Researcher: The target is a cytochrome b5 domain-containing protein from Vaginisenegalia massiliensis: MLIEEVQLTPKELAEKDGREGRPAYVAIDGVVYDVSLVFKLGMHHGVKAGQDVTDKFVKSNHGREILQKMKVVASLKSEK

The starting nanobody, numbered sequentially, is: QVQLVESGGGLVQPGGSLRLSCAASGSTSSIQAMGWYRQAPGEQRESVASMRRDGVAFYADSVKGRFTISRDNAKNTVALQMNSLKPEDTAVYYCHAVTLLRGVADFYWGQGTQVTVSS

Co-folded model of the target and the binder:
């Protein structure tokens, strides 16, 4: 029996908004990361948790190296 | 392991167009997104465009409206249509893939293809 990768839909991702005791997750390039240790109240430099934030990551001066420090929790699943 | 092979670079005049292509092989079922980065001499590598497995695309502000990323899922290829090219688009363009397998995210790069926009 093979264990399949954990997947979150965009709706399920939105529940992980870092508010009211919920964890903070973001999606970047189809991979969902737990960013709870970095996002304060579900926010980091104006970026909100619970979203695909690839566009903001693309504009940042951060390299892929910072993602190696984040816990991977799922892949992002299309609702379609 | 994933291997990426780019093609389509070259020399073009300002205002011209080029189409880059990238074919992925190997463990391609684990790919979550594919896209393009570029690097000009003396600058850091910057993201140009990215497309999720489900077809959602993202673009850098500097290329939005001029570049279009597309994907052929059956062939595991991604293409970058570059229109209205400017001298500042001159760079080595790299295909990129992100994979996720058993909770491990990995990042893969092609060898790069040169794009030169000059009269």
């Amino acid at each position: 029996m093979l264990i399949e990768e954990v997947q979150l839909t965009p709706k399920e991702l939105a529940e992980k908004d870092g508010r009211e005791g919920r964890p903070a997750y973001v999606a970047i390039d189809g991979v969902v990361y737990d960013v709870s240790l970095v996002f304060k109240l579900g926010m980091h430099h104006g970026v909100k948790a619970g979203q695909d934030v690839t566009d903001k990551f693309v504009k940042s001066n951060h390299g892929r190296e910072i993602l190696q420090k984040m816990k991977v929790v799922a892949s992002l699943k299309s609702e379609k | 392991q994933v291997q990426l092979v780019e093609s389509g670079g070259g020399l073009v005049q300002p205002g011209g167009s080029l189409r880059l292509s990238c074919a992925a092989s190997g463990s391609t079922s684990s790919i979550q997104a594919m896209g393009w980065y570029r690097q000009a001499p003396g600058e850091q590598r910057e993201s140009v465009a990215s497309m999720r497995r489900d077809g959602v695309a993202f673009y850098a502000d500097s290329v939005k409206g001029r570049f279009t990323i597309s994907r052929d899922n059956a062939k595991n290829t991604v293409a970058l249509q570059m229109n209205s090219l400017k001298p500042e688009d001159t760079a080595v363009y790299y295909c990129h893939a992100v994979t996720l397998l058993r909770g491990v995210a990995d990042f893969y790069w092609g060898q790069g293809t040169q794009v030169t926009v000059s009269s």

Modeller: All structures and binding effects here are computed predictions rather than laboratory measurements.

Researcher: What do F58->A in the binder's CDR2 and L100->K in CDR3 do?

Modeller: They give a far poorer predicted binder, with no reliable pose. F58 lies against target D52, T54 and D55, and L100 against target V31, V72 and S75. Losing the ring or placing a charge beside valines could each be responsible. The starting design remains the template.

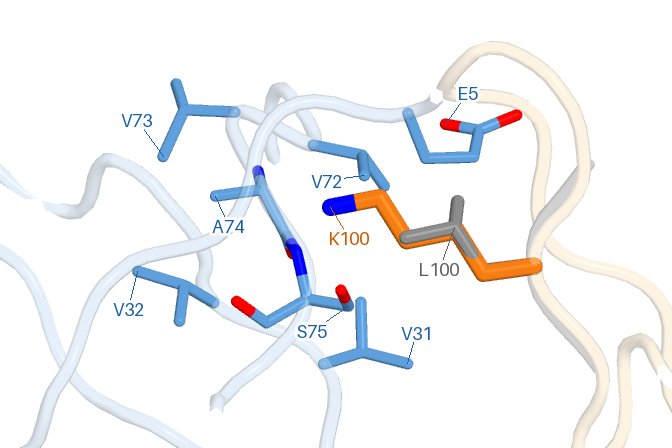
L100->K near target V31, V72 and S75, with the old side chain gray, the new one orange and target residues blue. Only one of the repeated predictions is pictured each time, with dashes for its possible hydrogen bonds; the description keeps to bonds found in a majority of the models.

Researcher: And F58->Y with G103->L in CDR3?

Modeller: This is a better predicted binder and becomes the template. Tyrosine keeps the ring against target D52 and T54 and adds a hydrogen bond to D52. Leucine trades glycine's backbone hydrogen bond to target E5 for hydrophobic packing on V72 and V73. Either edit may contribute.

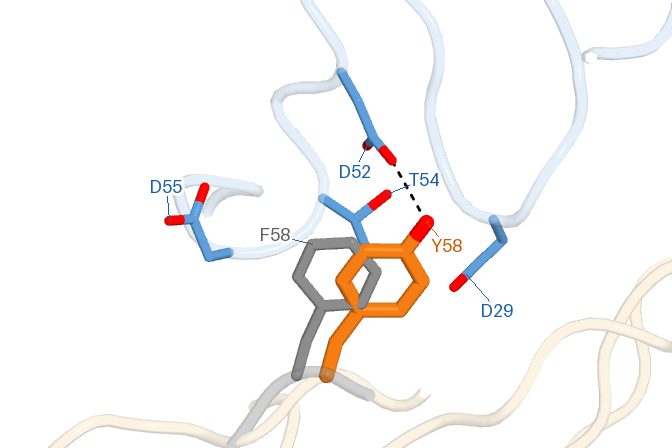
F58->Y near target D52, T54 and D55.

Researcher: What about L100->T and R102->I, both in CDR3?

Modeller: The predicted binder is far poorer, and its placement is uncertain. R102 only grazes target I3, so shortening L100 against the target's valines is a plausible cause, though the edits aren't separated.

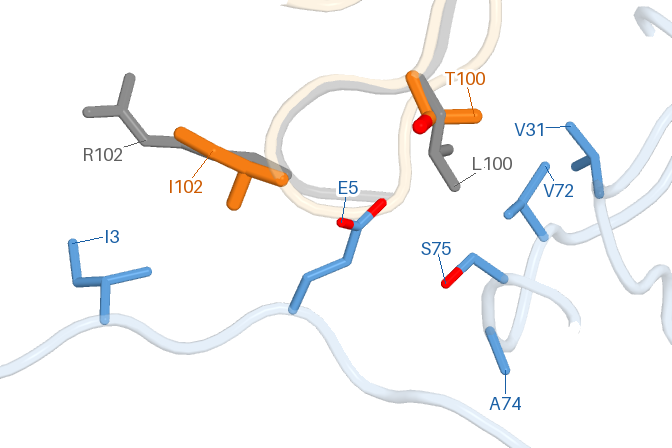
L100->T and R102->I near target I3, V31, V72 and S75.

Researcher: Next comes R52->K in CDR2, with L103->F.

Modeller: That pair makes a far poorer predicted binder, without a dependable pose. Binder R52 forms a salt bridge with target D52 and rests on D29 and G30. Lysine keeps the charge but may miss the geometry, while phenylalanine may crowd target V72 and V73.

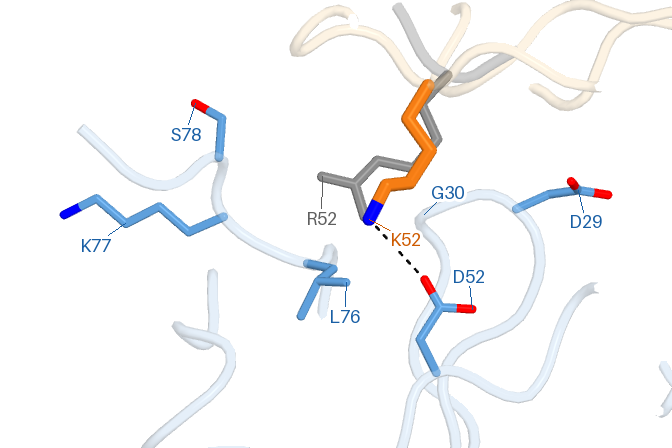
R52->K near target D29, G30 and D52.

Researcher: How does F107->D in CDR3 fare?

Modeller: It yields a better predicted binder, our new template. Phenylalanine lies against target R64, L67 and Q68. Aspartate keeps only R64 but forms a salt bridge with it, and binder H96 gains a hydrogen bond to the same arginine. Complementing that charge apparently outweighs the lost packing.

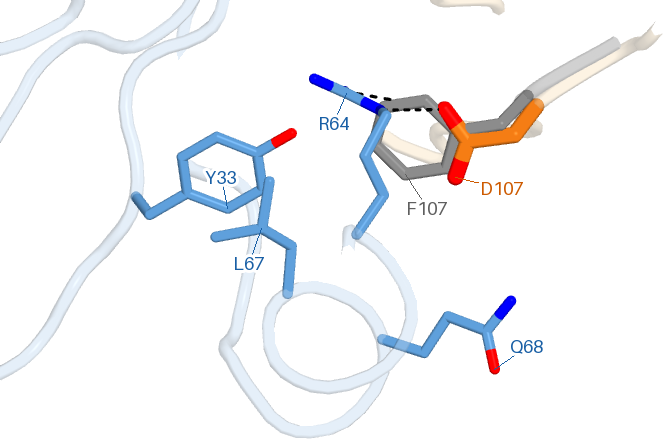
F107->D near target R64, L67 and Q68.

Researcher: What follows from D54->S in CDR2 and L103->D?

Modeller: A far poorer predicted binder, with no trustworthy pose. Binder D54 touches target S78, and L103 sits on target V73. A carboxylate on that hydrophobic surface is probably costly, although serine may share the blame.

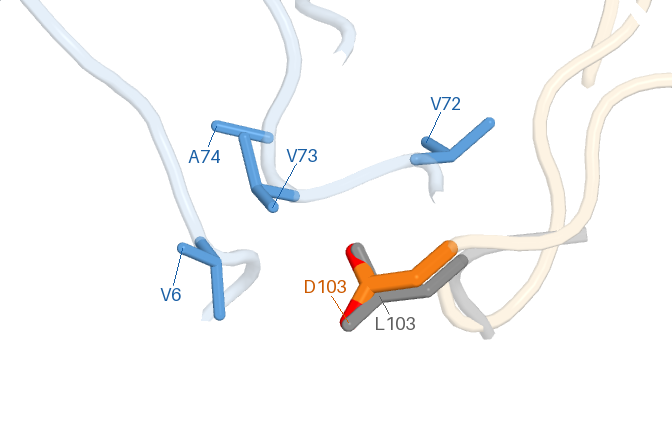
L103->D near target V6, V72 and V73.

Researcher: And L100->N with D106->T, also in CDR3?

Modeller: Together they make a better predicted binder, which becomes the template. Leucine leans on target V72 and S75, whereas asparagine hydrogen-bonds to S75 and the backbone of A74. Binder Q32 also gains hydrogen bonds to target E5 and S75. Neither residue at 106 makes steady contact, so asparagine is the likelier cause, though it isn't tested alone.

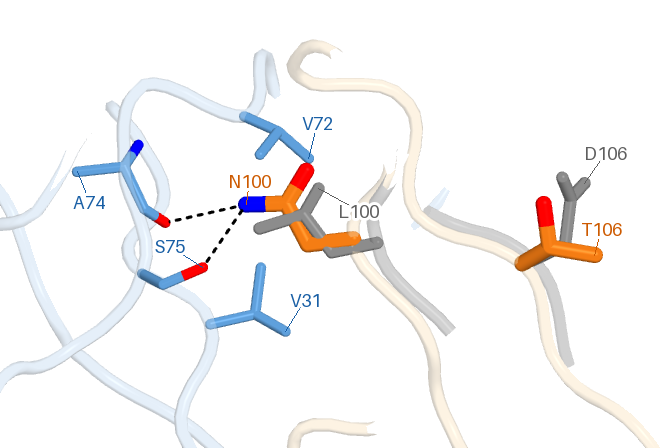
L100->N and D106->T, with target V31, V72, A74 and S75.

Researcher: What happens with N100->R and D107->T?

Modeller: We get a far poorer predicted binder. Arginine still hydrogen-bonds to target S75, but its backbone partner switches from A74 to V6. Threonine reduces the salt bridge with target R64 to a hydrogen bond. Binder Q32 and R53 also lose target E5, and H96 loses its hydrogen bond to R64, so both polar networks appear disturbed.

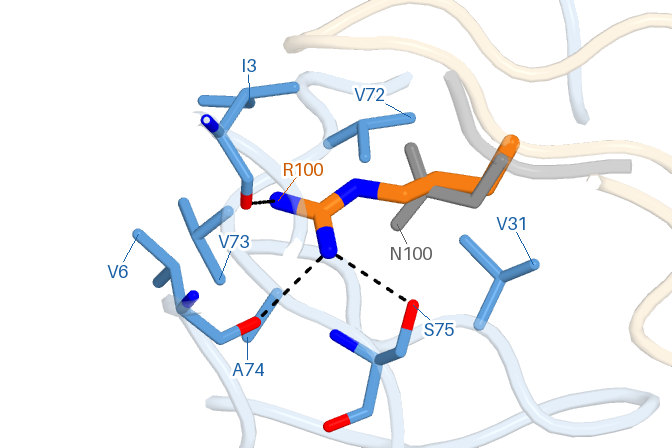
N100->R near target V6, A74 and S75.

Researcher: What about R102->N alone?

Modeller: It is a comparable predicted binder, and the template stays. Arginine rests on target I3, which asparagine merely brushes, suggesting that this contact and the charge matter little.

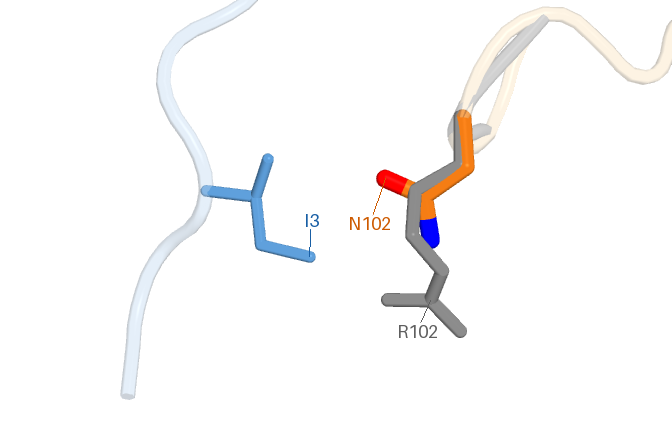
R102->N near target I3.

Researcher: And R52->H with Y58->D?

Modeller: The result is a far poorer predicted binder. Histidine keeps target G30 but loses L76 and the salt bridge to D52. Aspartate gives up tyrosine's hydrogen bond to that same residue and brings negative charge close to target D55. Both edits seem ill suited to this acidic patch.

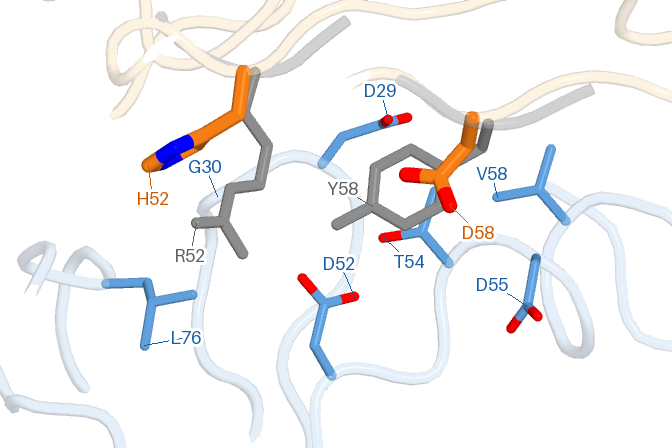
Y58->D and R52->H near target G30, D52, D55 and L76.

Researcher: What do R52->V and R53->Q do in CDR2?

Modeller: They produce a far poorer predicted binder that cannot be placed with confidence. Binder R52 pairs with target D52, and R53 with target E5. Neutral replacements can form neither salt bridge, which probably explains it.

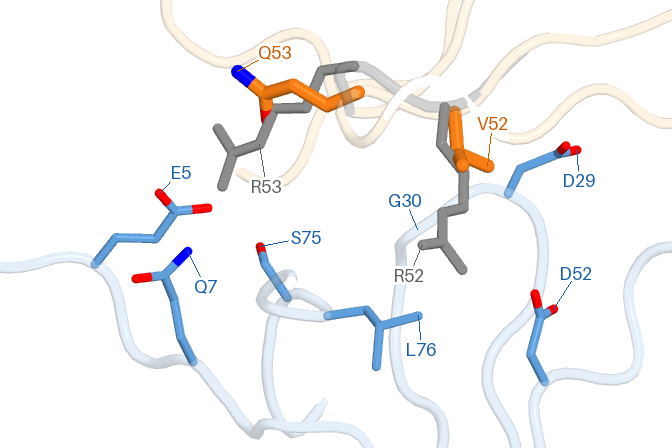
R52->V and R53->Q near target E5 and D52.

Researcher: Next is A33->L in CDR1, with D54->G.

Modeller: This predicted binder is far poorer, with no convincing pose. Binder A33 sits against target D29, where leucine may not fit. Glycine removes the side chain touching target S78 and could loosen CDR2.

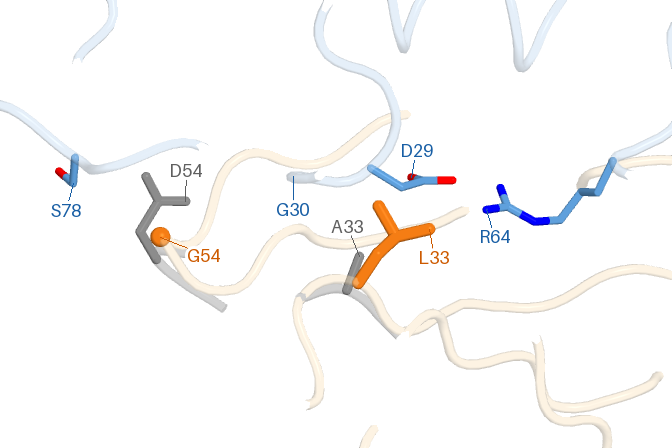
D54->G and A33->L near target D29 and S78.

Researcher: How about D54->E and D107->E?

Modeller: That is a poorer predicted binder. The glutamates preserve the contact with target S78 and the salt bridge with target R64, so direct contacts don't explain it. The extra length may shift neighbours, since binder V98 loses target V31 and W109 loses R64.

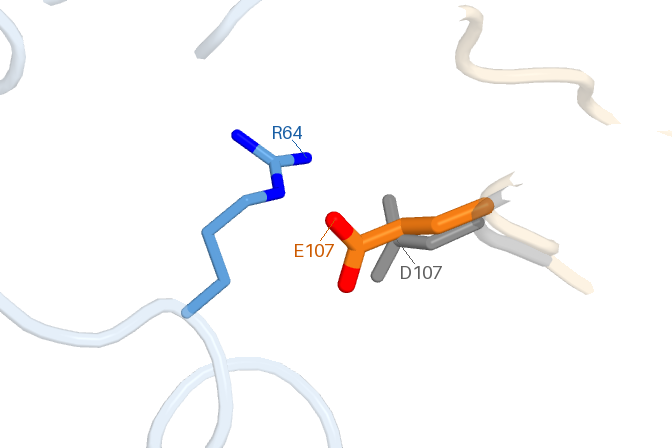
D107->E near target R64.

Researcher: And D54->P by itself?

Modeller: It gives a far poorer predicted binder. Proline loses target S78, the pose moves, and binder R52 and R53 both lose their salt bridges. Its rigid backbone probably distorts the loop that presents those arginines.

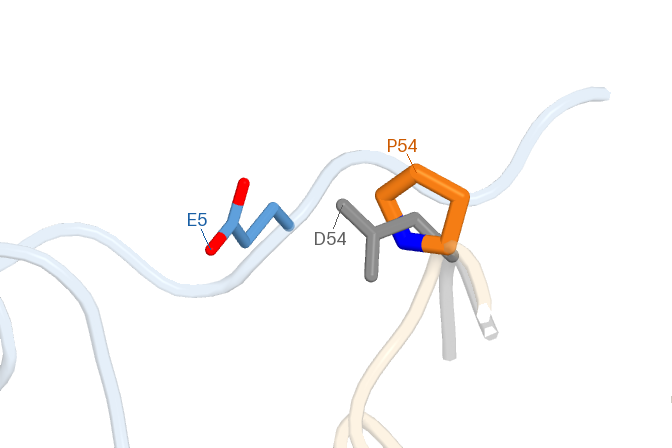
D54->P with target E5, the old binder overlaid on the new pose.

Researcher: What does Q32->Y do in CDR1?

Modeller: Tyrosine makes a poorer predicted binder. It keeps glutamine's hydrogen bond to target E5 but loses the one to S75, along with packing on V31. Binder R53 also loses its salt bridge to E5, perhaps because the ring takes more room.

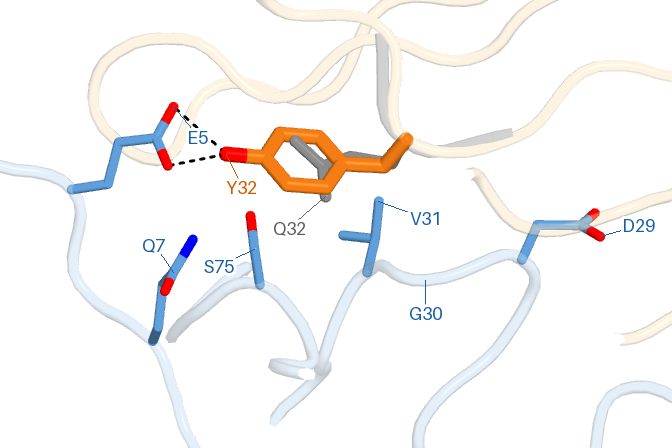
Q32->Y near target E5, V31 and S75.

Researcher: And Y58->H with L103->N?

Modeller: The pair is a poorer predicted binder. Histidine hydrogen-bonds to target D55 instead of D52. Asparagine stays on target V72 and V73 but loses V6, and its amide probably suits valines less well. Binder R53's salt bridge disappears too.

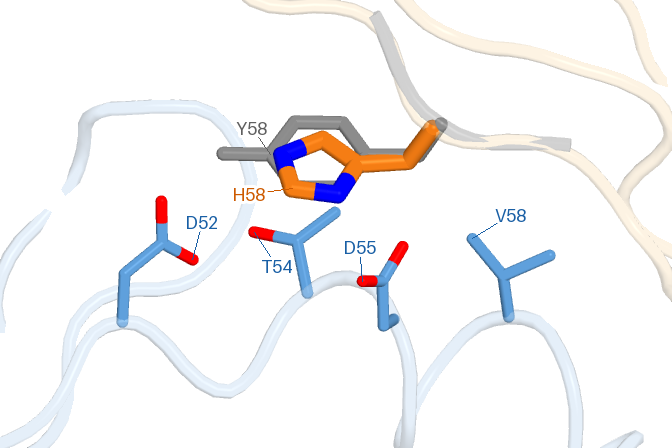
Y58->H near target D52, T54 and D55.

Researcher: What about R53->I and N100->Q?

Modeller: They leave a poorer predicted binder. Isoleucine loses the salt bridge to target E5. Glutamine retains the backbone hydrogen bond to target A74 but only rests against S75, and binder Q32 loses its hydrogen bonds to E5 and S75. Either edit could upset this shared network.

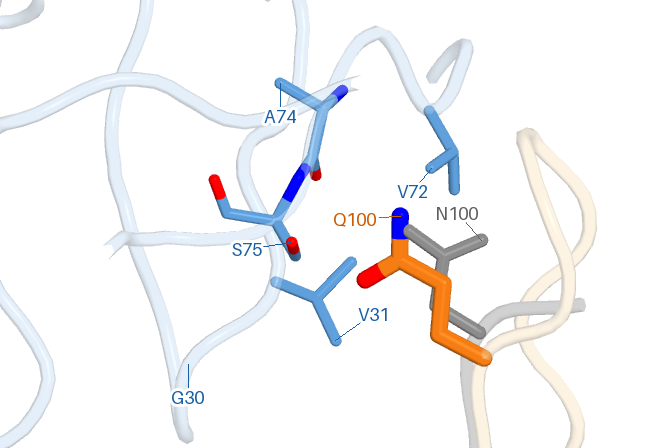
N100->Q near target V31, A74 and S75.

Researcher: And A33->E with R102->G?

Modeller: That gives a far poorer predicted binder, lacking a reliable pose. Glutamate would put bulk and like charge against target D29. Position 102, beside target I3, tolerates asparagine, which points toward A33->E, although glycine could make CDR3 too flexible.

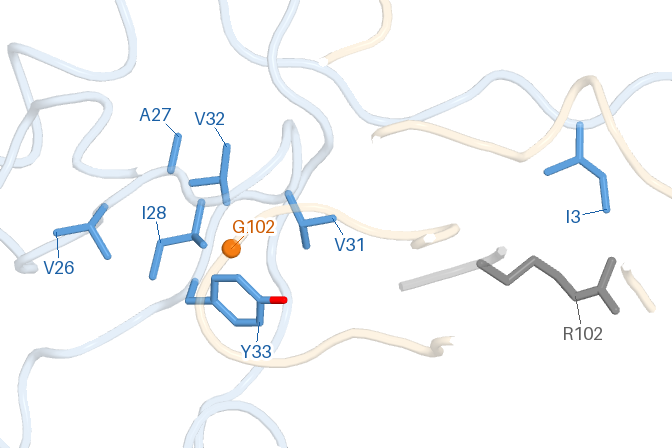
R102->G near target I3 and V31.

Researcher: What does R52->Y do alone?

Modeller: It makes a far poorer predicted binder. Tyrosine keeps target G30 and L76, even hydrogen-bonding to the L76 backbone, but the salt bridge to target D52 is gone, as is binder Y58's packing there. Filling the space seems insufficient, and the earlier variant with lysine hints that charge alone may be too.

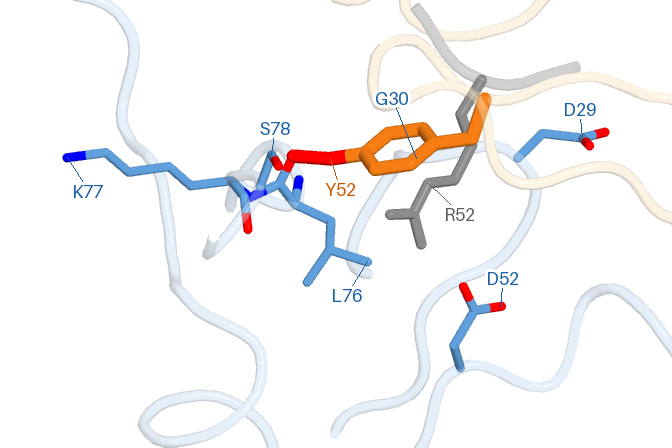
R52->Y near target G30, D52 and L76.

Researcher: Which design is best overall?

Modeller: The template carrying F58->Y, L100->N, G103->L, D106->T and F107->D. It is a far better predicted binder than the start, with a confidently modelled interface: QVQLVESGGGLVQPGGSLRLSCAASGSTSSIQAMGWYRQAPGEQRESVASMRRDGVAYYADSVKGRFTISRDNAKNTVALQMNSLKPEDTAVYYCHAVTNLRLVATDYWGQGTQVTVSS

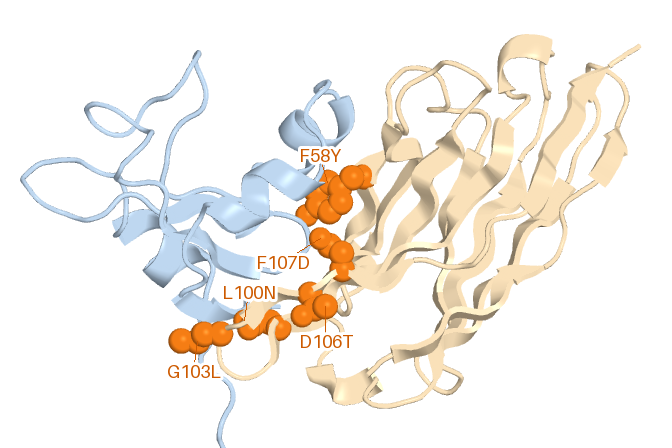
The final complex, with the target pale blue, the binder pale orange and the changed side chains as orange spheres.

Researcher: What does this target want from a binder?

Modeller: The predictions favor complementary charges with particular shapes: binder R52 against target D52, R53 against E5, and D107 against R64. They favor tyrosine at binder 58 for packing and hydrogen bonding on the acidic patch, and the amides of Q32 and N100 around target S75. Leucine at binder 103 suits the target's V6, V72 and V73, while 102 looks more permissive.

They favor keeping binder A33 small and D54 unchanged. The clearest things to avoid are tyrosine at 32 or 52 and proline at 54. Paired edits also caution, less certainly, against acids at 33, 58 or 103 and long basic side chains at 100.